Designing a nanobody against a bacterial SHSP domain-containing protein

The target, a bacterial SHSP domain-containing protein: MEKTKLVPPVDVYETGDKYILVLDMPGADKEKIEVTAENEKLTVKGTAAVVSEEWTPLSSEFALGDYFREFTIGHKIDQEKIDAKYDNGVLTVELGKSELAKPRKIEVKLN

The starting binder, a nanobody (VHH) of 113 residues: DVQLVESGGGLVQPGGSLRLSCAASESILSLGLIAWYRQGPGEQRELVAVIFSDDSIIYADSVKGRFTISRDNAKNMVYLLMSNLRPEDTAVYYCNRTRRAPWGQGTQVTVSS

Residues are numbered sequentially along each chain, not by an antibody scheme. The site lies mostly on the target's strands, which present Val10, Tyr13, Ile20, Val22, Val90 and Thr92 alongside the acidic Asp11, Glu14, Asp24, Asp87 and Glu94 and the basic Lys18 and Lys85. Loops add Pro9, Thr15, Asp17 and Asn88.

All structures and binding changes here are a computational model's predictions, and none is measured. Each trial makes one or more replacements in the binder and is compared with the incumbent, the best design so far.

1. Q: What does R100K do in CDR3? A: It is predicted to impair binding. The binder's Arg100 packs against the target's Pro9 and forms salt bridges with Asp11 and Asp24. Lysine keeps the charge but trades a broad, flat guanidinium group for a compact amine, which may cover this surface less well. The variant has no reliable pose in which to check that idea. The starting design remains the incumbent.

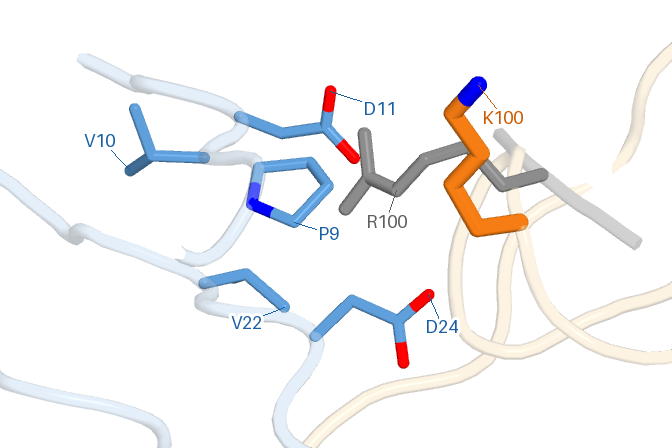
R100K near the target's Pro9, Asp11 and Asp24, with the old side chain gray, the new one orange and target residues blue. These views use one predicted model apiece and draw its polar contacts as dashes; the description keeps to bonds found in a majority of the models.

2. Q: How does L31I fare in CDR1? A: The calculation disfavors it. The binder's Leu31 only grazes the target's Lys85, Asp87 and Asn88, and isoleucine keeps the light touch on Lys85 and Asp87 alone. So small a difference hardly explains the result, though branching closer to the backbone might alter the loop's shape. Leu31 stays.

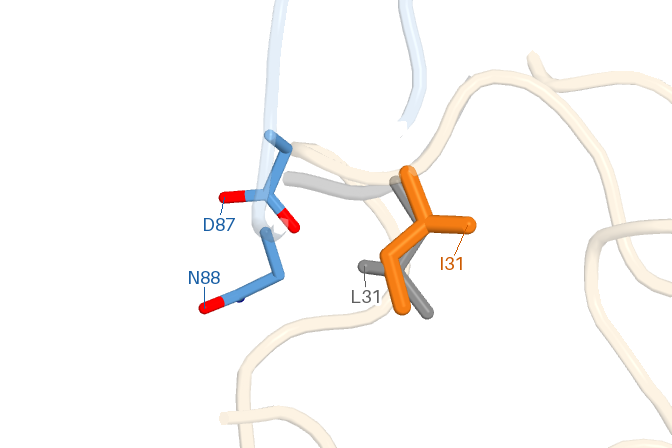
L31I beside the target's Asp87 and Asn88.

3. Q: What follows from D54N in CDR2? A: It is expected to hurt. The binder's Asp54 forms a salt bridge with the target's Lys18 but also sits near the like-charged Glu94. Asparagine removes attraction and repulsion together. In this incumbent the attraction may matter more, although no dependable pose emerges to confirm it. Asp54 is retained.

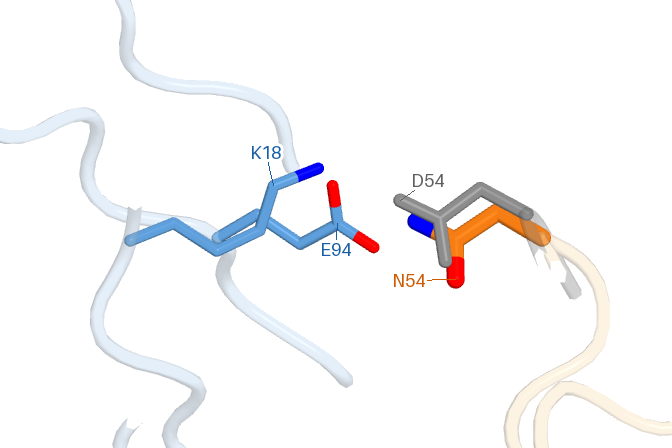
D54N with the target's Lys18 and Glu94.

4. Q: What is the effect of R97P in CDR3? A: It is predicted to be strongly deleterious. The binder's Arg97 hydrogen-bonds to the backbone of the target's Asp87 and Asn88 and packs against Asn88 and Val90. Proline has neither the reach nor the hydrogen-bond donors for this, and it constrains the backbone. Either change could be why the variant cannot be placed with confidence. Arg97 stays.

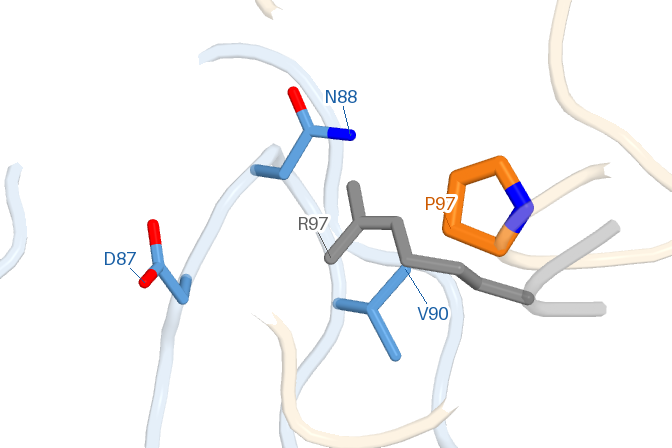
R97P near the target's Asp87, Asn88 and Val90.

5. Q: What comes of I58V in CDR2? A: It is predicted to improve binding. The binder's Ile58 packs against the target's Tyr13 and Thr15. Valine, one carbon smaller, keeps Tyr13 and lets go of Thr15, while the binder's framework residue Leu47 now reaches Tyr13 too. The smaller side chain may let the binder settle more closely around the ring. This variant becomes the incumbent.

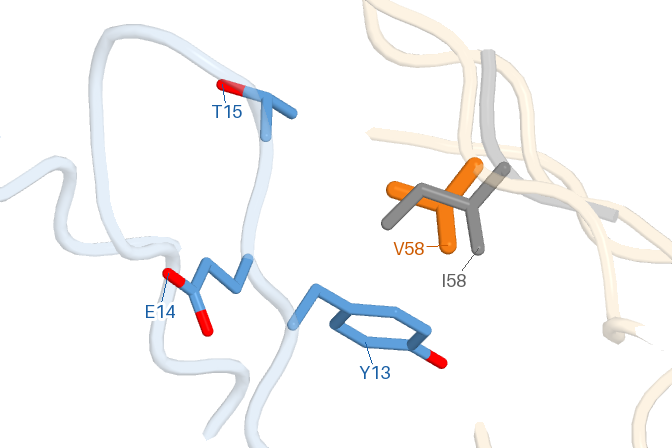
I58V beside the target's Tyr13, Glu14 and Thr15.

6. Q: How does F52H+R99K+R100Y compare? A: The combination is heavily disfavored by the calculation. In the incumbent, CDR2's Phe52 packs against the target's Tyr13 and Ile20. In CDR3, Arg99 holds the target's Asp11 through packing, a salt bridge and a backbone hydrogen bond, and Arg100 meets Pro9, Asp11 and Asp24. The variant alters a hydrophobic contact and charge pairing at once and yields no trustworthy pose, so this trial cannot apportion the blame. None of it is kept.

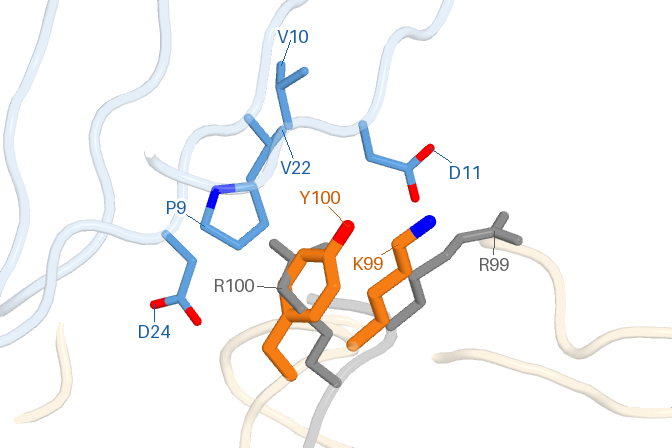
R99K+R100Y near the target's Pro9, Asp11 and Asp24.

7. Q: What does R100H do? A: It is predicted to be neutral. Histidine gives up the arginine's salt bridges with the target's Asp11 and Asp24 but packs against Pro9 and Asp24. Since lysine does worse despite its charge, the flat shape that histidine shares with arginine's tip may be what counts here. The incumbent is unchanged.

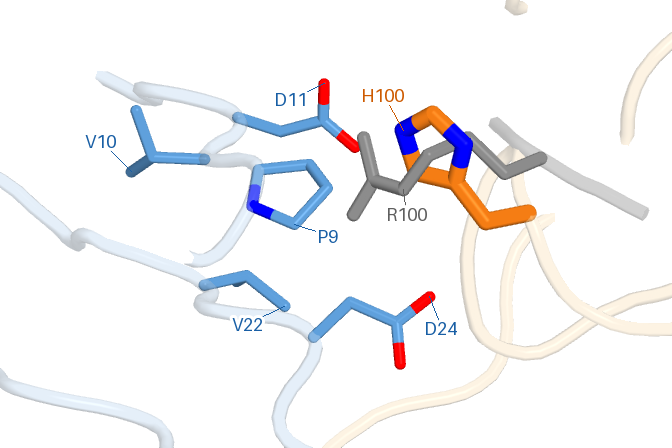
R100H with the target's Pro9, Asp11 and Asp24.

8. Q: How does G32Y fare in CDR1? A: It is expected to hurt badly. The binder's Gly32 makes a backbone hydrogen bond to the target's Asp87, which puts the main chain close to the surface. A tyrosine ring probably cannot fit there without pushing the loop away, and no convincing pose is found. The replacement is dropped.

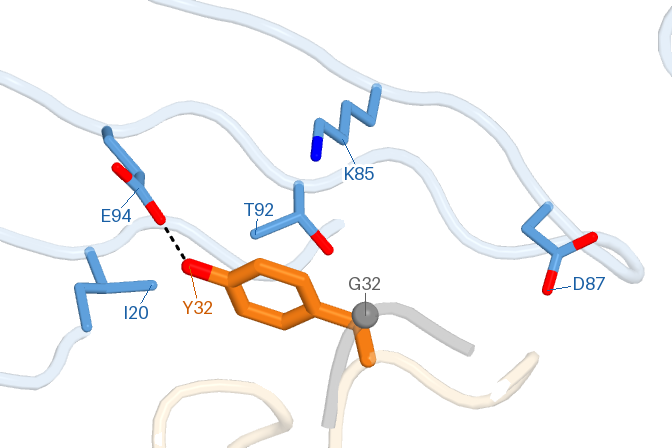
G32Y among the target's Lys85, Asp87 and Thr92.

9. Q: What happens with F52H alone? A: Predicted binding is greatly impaired. The binder's Phe52 lays a nonpolar ring against the target's Tyr13 and Ile20, and the smaller, more polar histidine is likely a poor match for them. The variant's pose is too uncertain to read. This replacement could by itself account for trial 6, which leaves the effects of R99K and R100Y open. Phe52 stays.

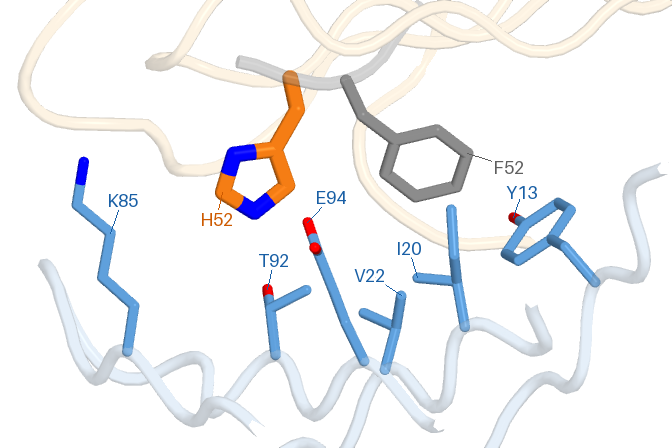
F52H near the target's Tyr13, Ile20 and Val22.

10. Q: What is the effect of L33I+D54P+R99S? A: The calculation disfavors it by a wide margin. The binder's Leu33, in CDR1, packs against the target's Val22, while Asp54 pairs with Lys18 and Arg99 with Asp11. The replacements reshape a hydrophobic contact, constrain CDR2 and remove the charges behind those pairings. Any of these might contribute, and no reliable pose is available. The incumbent stands.

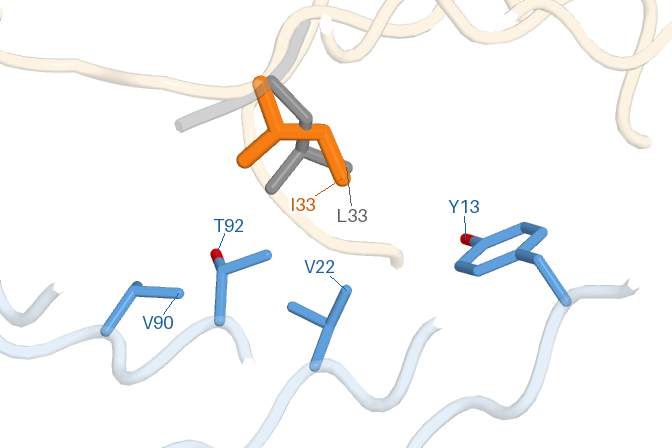
L33I near the target's Tyr13, Val22 and Val90.

11. Q: What comes of R100F? A: Little change in binding is predicted. Phenylalanine cannot form salt bridges, but it packs against the target's Pro9, Val10 and Asp24. Elsewhere, the binder's Leu47 loses touch with Tyr13. As with histidine, ring packing appears to make up for the missing charge without surpassing it. Arg100 remains in the incumbent.

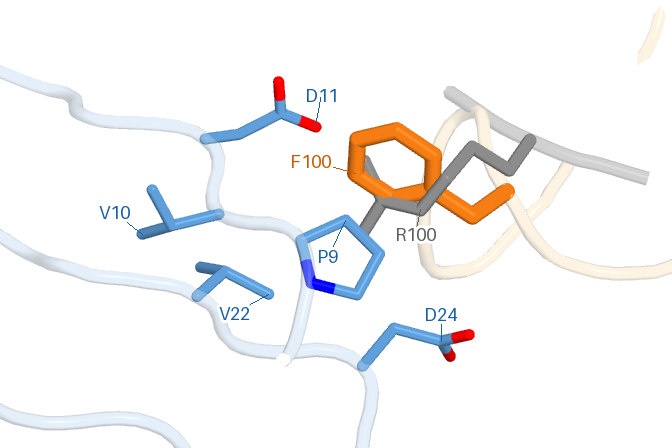
R100F with the target's Pro9, Val10, Asp11 and Asp24.

12. Q: How does E26L+L31Y+S56W compare? A: It is predicted to be highly deleterious. In CDR1, the binder's Glu26 hydrogen-bonds to the target's Asn88, and Leu31 brushes Lys85, Asp87 and Asn88. In CDR2, Ser56 hydrogen-bonds to the target's Lys18. Lost polar contacts or crowding by the new rings could explain the outcome, but the variant has no credible pose and the effects cannot be separated. It is set aside.

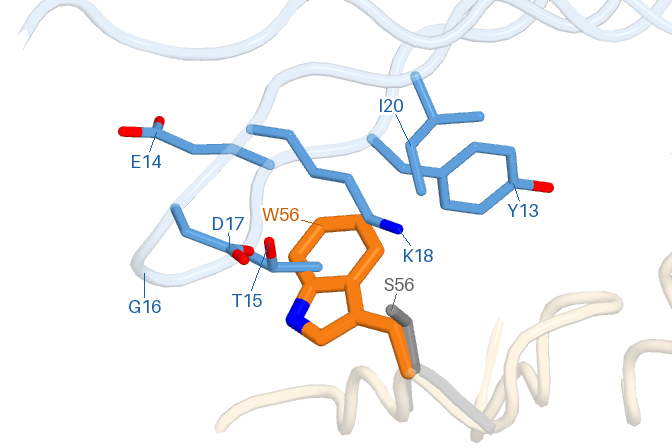
S56W, with the variant laid onto the earlier design's pose, near the target's Thr15, Asp17 and Lys18.

13. Q: What does G32S do? A: It is expected to help. Serine keeps the glycine's backbone hydrogen bond to the target's Asp87, adds side-chain hydrogen bonds to Asp87 and Thr92, and packs against Thr92. The binder's Arg97 gives up its bond to the Asp87 backbone. Read with G32Y, this suggests a space that suits a small hydroxyl-bearing side chain but not a large ring. The incumbent now carries I58V+G32S.

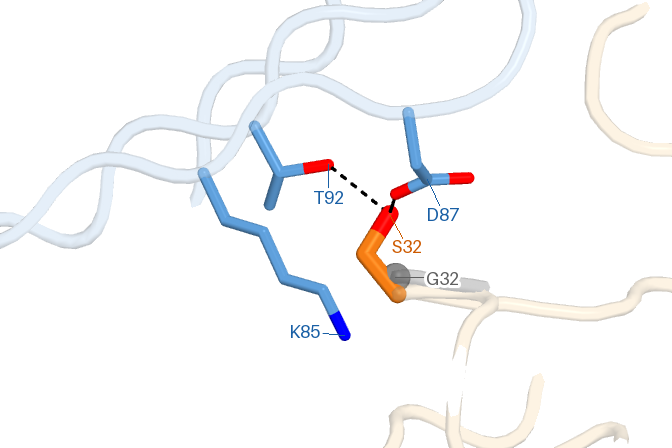
G32S beside the target's Lys85, Asp87 and Thr92.

14. Q: What follows from D54N in this incumbent? A: This time it is predicted to be neutral. Asparagine loses the salt bridge with the target's Lys18 but replaces the like-charge approach to Glu94 with a hydrogen bond, and the binder's Phe52 gains contact with Thr92. These changes seem to balance. The contrast with trial 3 suggests that the trade depends on the rest of the binder. Asp54 is kept.

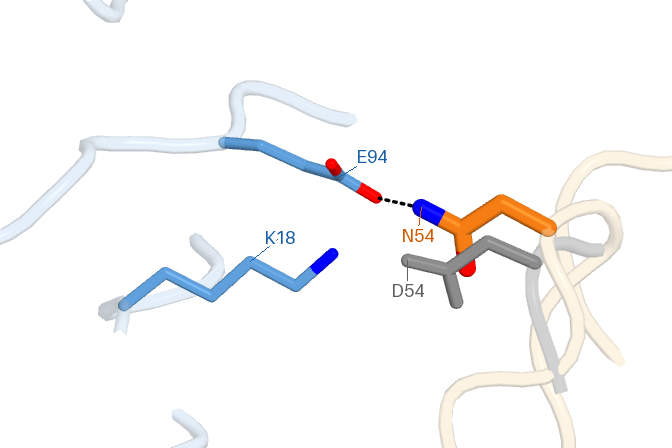
D54N with the target's Lys18 and Glu94.

15. Q: How does L29A+S56D+R100Y fare? A: The calculation favors it. In CDR1, Ala29 only skims the target's Lys85, as Leu29 does. Ser56 by now makes just glancing contact with the target's Thr15 and Lys18, whereas Asp56 packs against Thr15 and forms a salt bridge with Lys18, though it lies near the like-charged Asp17. Tyr100 exchanges the arginine's remaining salt bridge, to Asp24, for packing against Pro9 and Asp24. The binder's Thr98 also shifts its packing from the target's Asp24 to Val90. The new charge pair and the ring are both plausible contributors, but neither is tested alone. The whole set joins the incumbent.

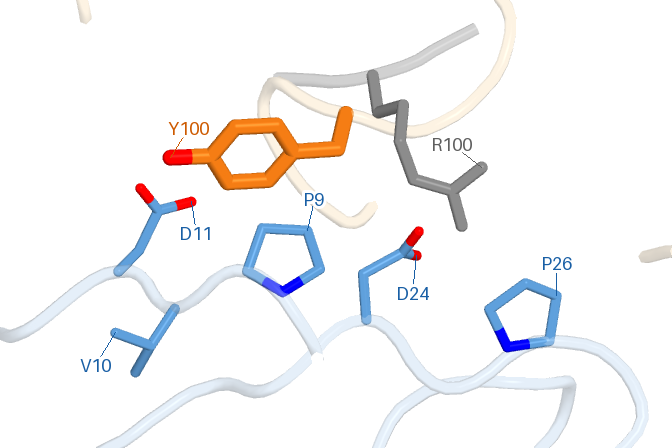
R100Y near the target's Pro9, Asp11 and Asp24.

16. Q: What is the effect of R99F? A: It is predicted to impair binding. The binder's Arg99 packs against the target's Asp11 and forms a salt bridge with it, while phenylalanine makes only a backbone hydrogen bond to that residue. With tyrosine at position 100, Asp11 is left without a positive partner, which probably explains the cost. Arg99 stays.

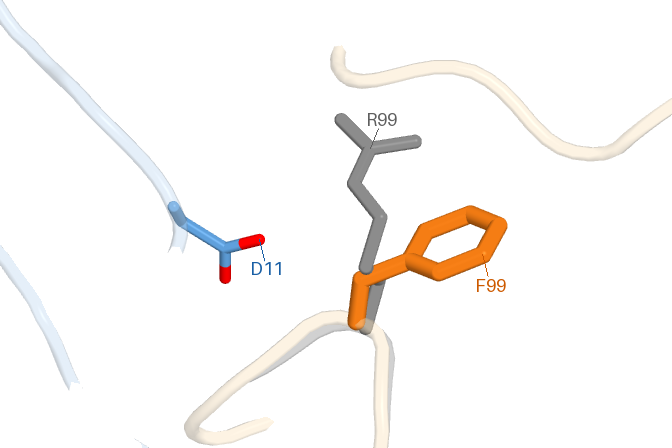
R99F beside the target's Asp11.

The best design overall comes from trial 15 and carries L29A+G32S+S56D+I58V+R100Y. It is predicted to bind far better than the start, with moderate confidence in the modelled interface.

Its sequence: DVQLVESGGGLVQPGGSLRLSCAASESIASLSLIAWYRQGPGEQRELVAVIFSDDDIVYADSVKGRFTISRDNAKNMVYLLMSNLRPEDTAVYYCNRTRYAPWGQGTQVTVSS

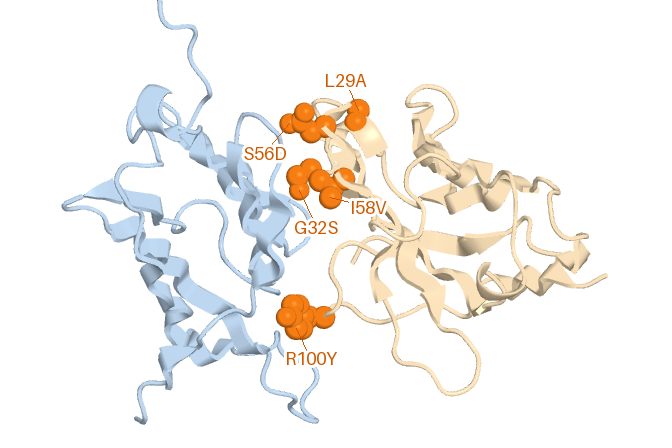
The whole final complex, with the target pale blue, the binder pale orange and the side chains that differ from the start as orange spheres.

The predictions favor a binder that covers the target's Tyr13, Ile20 and Val22 with nonpolar side chains. Phe52 meets Tyr13 and Ile20, Leu33 meets Val22, and Leu47, Val50 and Val58 gather around Tyr13, with valine preferred to isoleucine at 58. Near the target's Asp87 and Thr92, they favor a small hydrogen-bonding residue, Ser32. Arg97 is worth keeping, since in the final model it forms a salt bridge with Asp87 and packs against Val90, while the binder's Val2, Glu26 and Leu31 meet Asn88.

The target's Asp11 appears to want a positive partner, supplied by Arg99. Its Lys18 pairs with the binder's Asp54 and Asp56, although the value of Asp54 depends on context and Asp56 is favored only as part of a combination. Over the target's Pro9 and Asp24, position 100 accepts arginine or a flat ring, with tyrosine in the best design.

The predictions argue most strongly against a bulky ring at binder position 32, histidine at 52 and proline at 97. They also disfavor isoleucine at 31, phenylalanine at 99 and lysine at 100.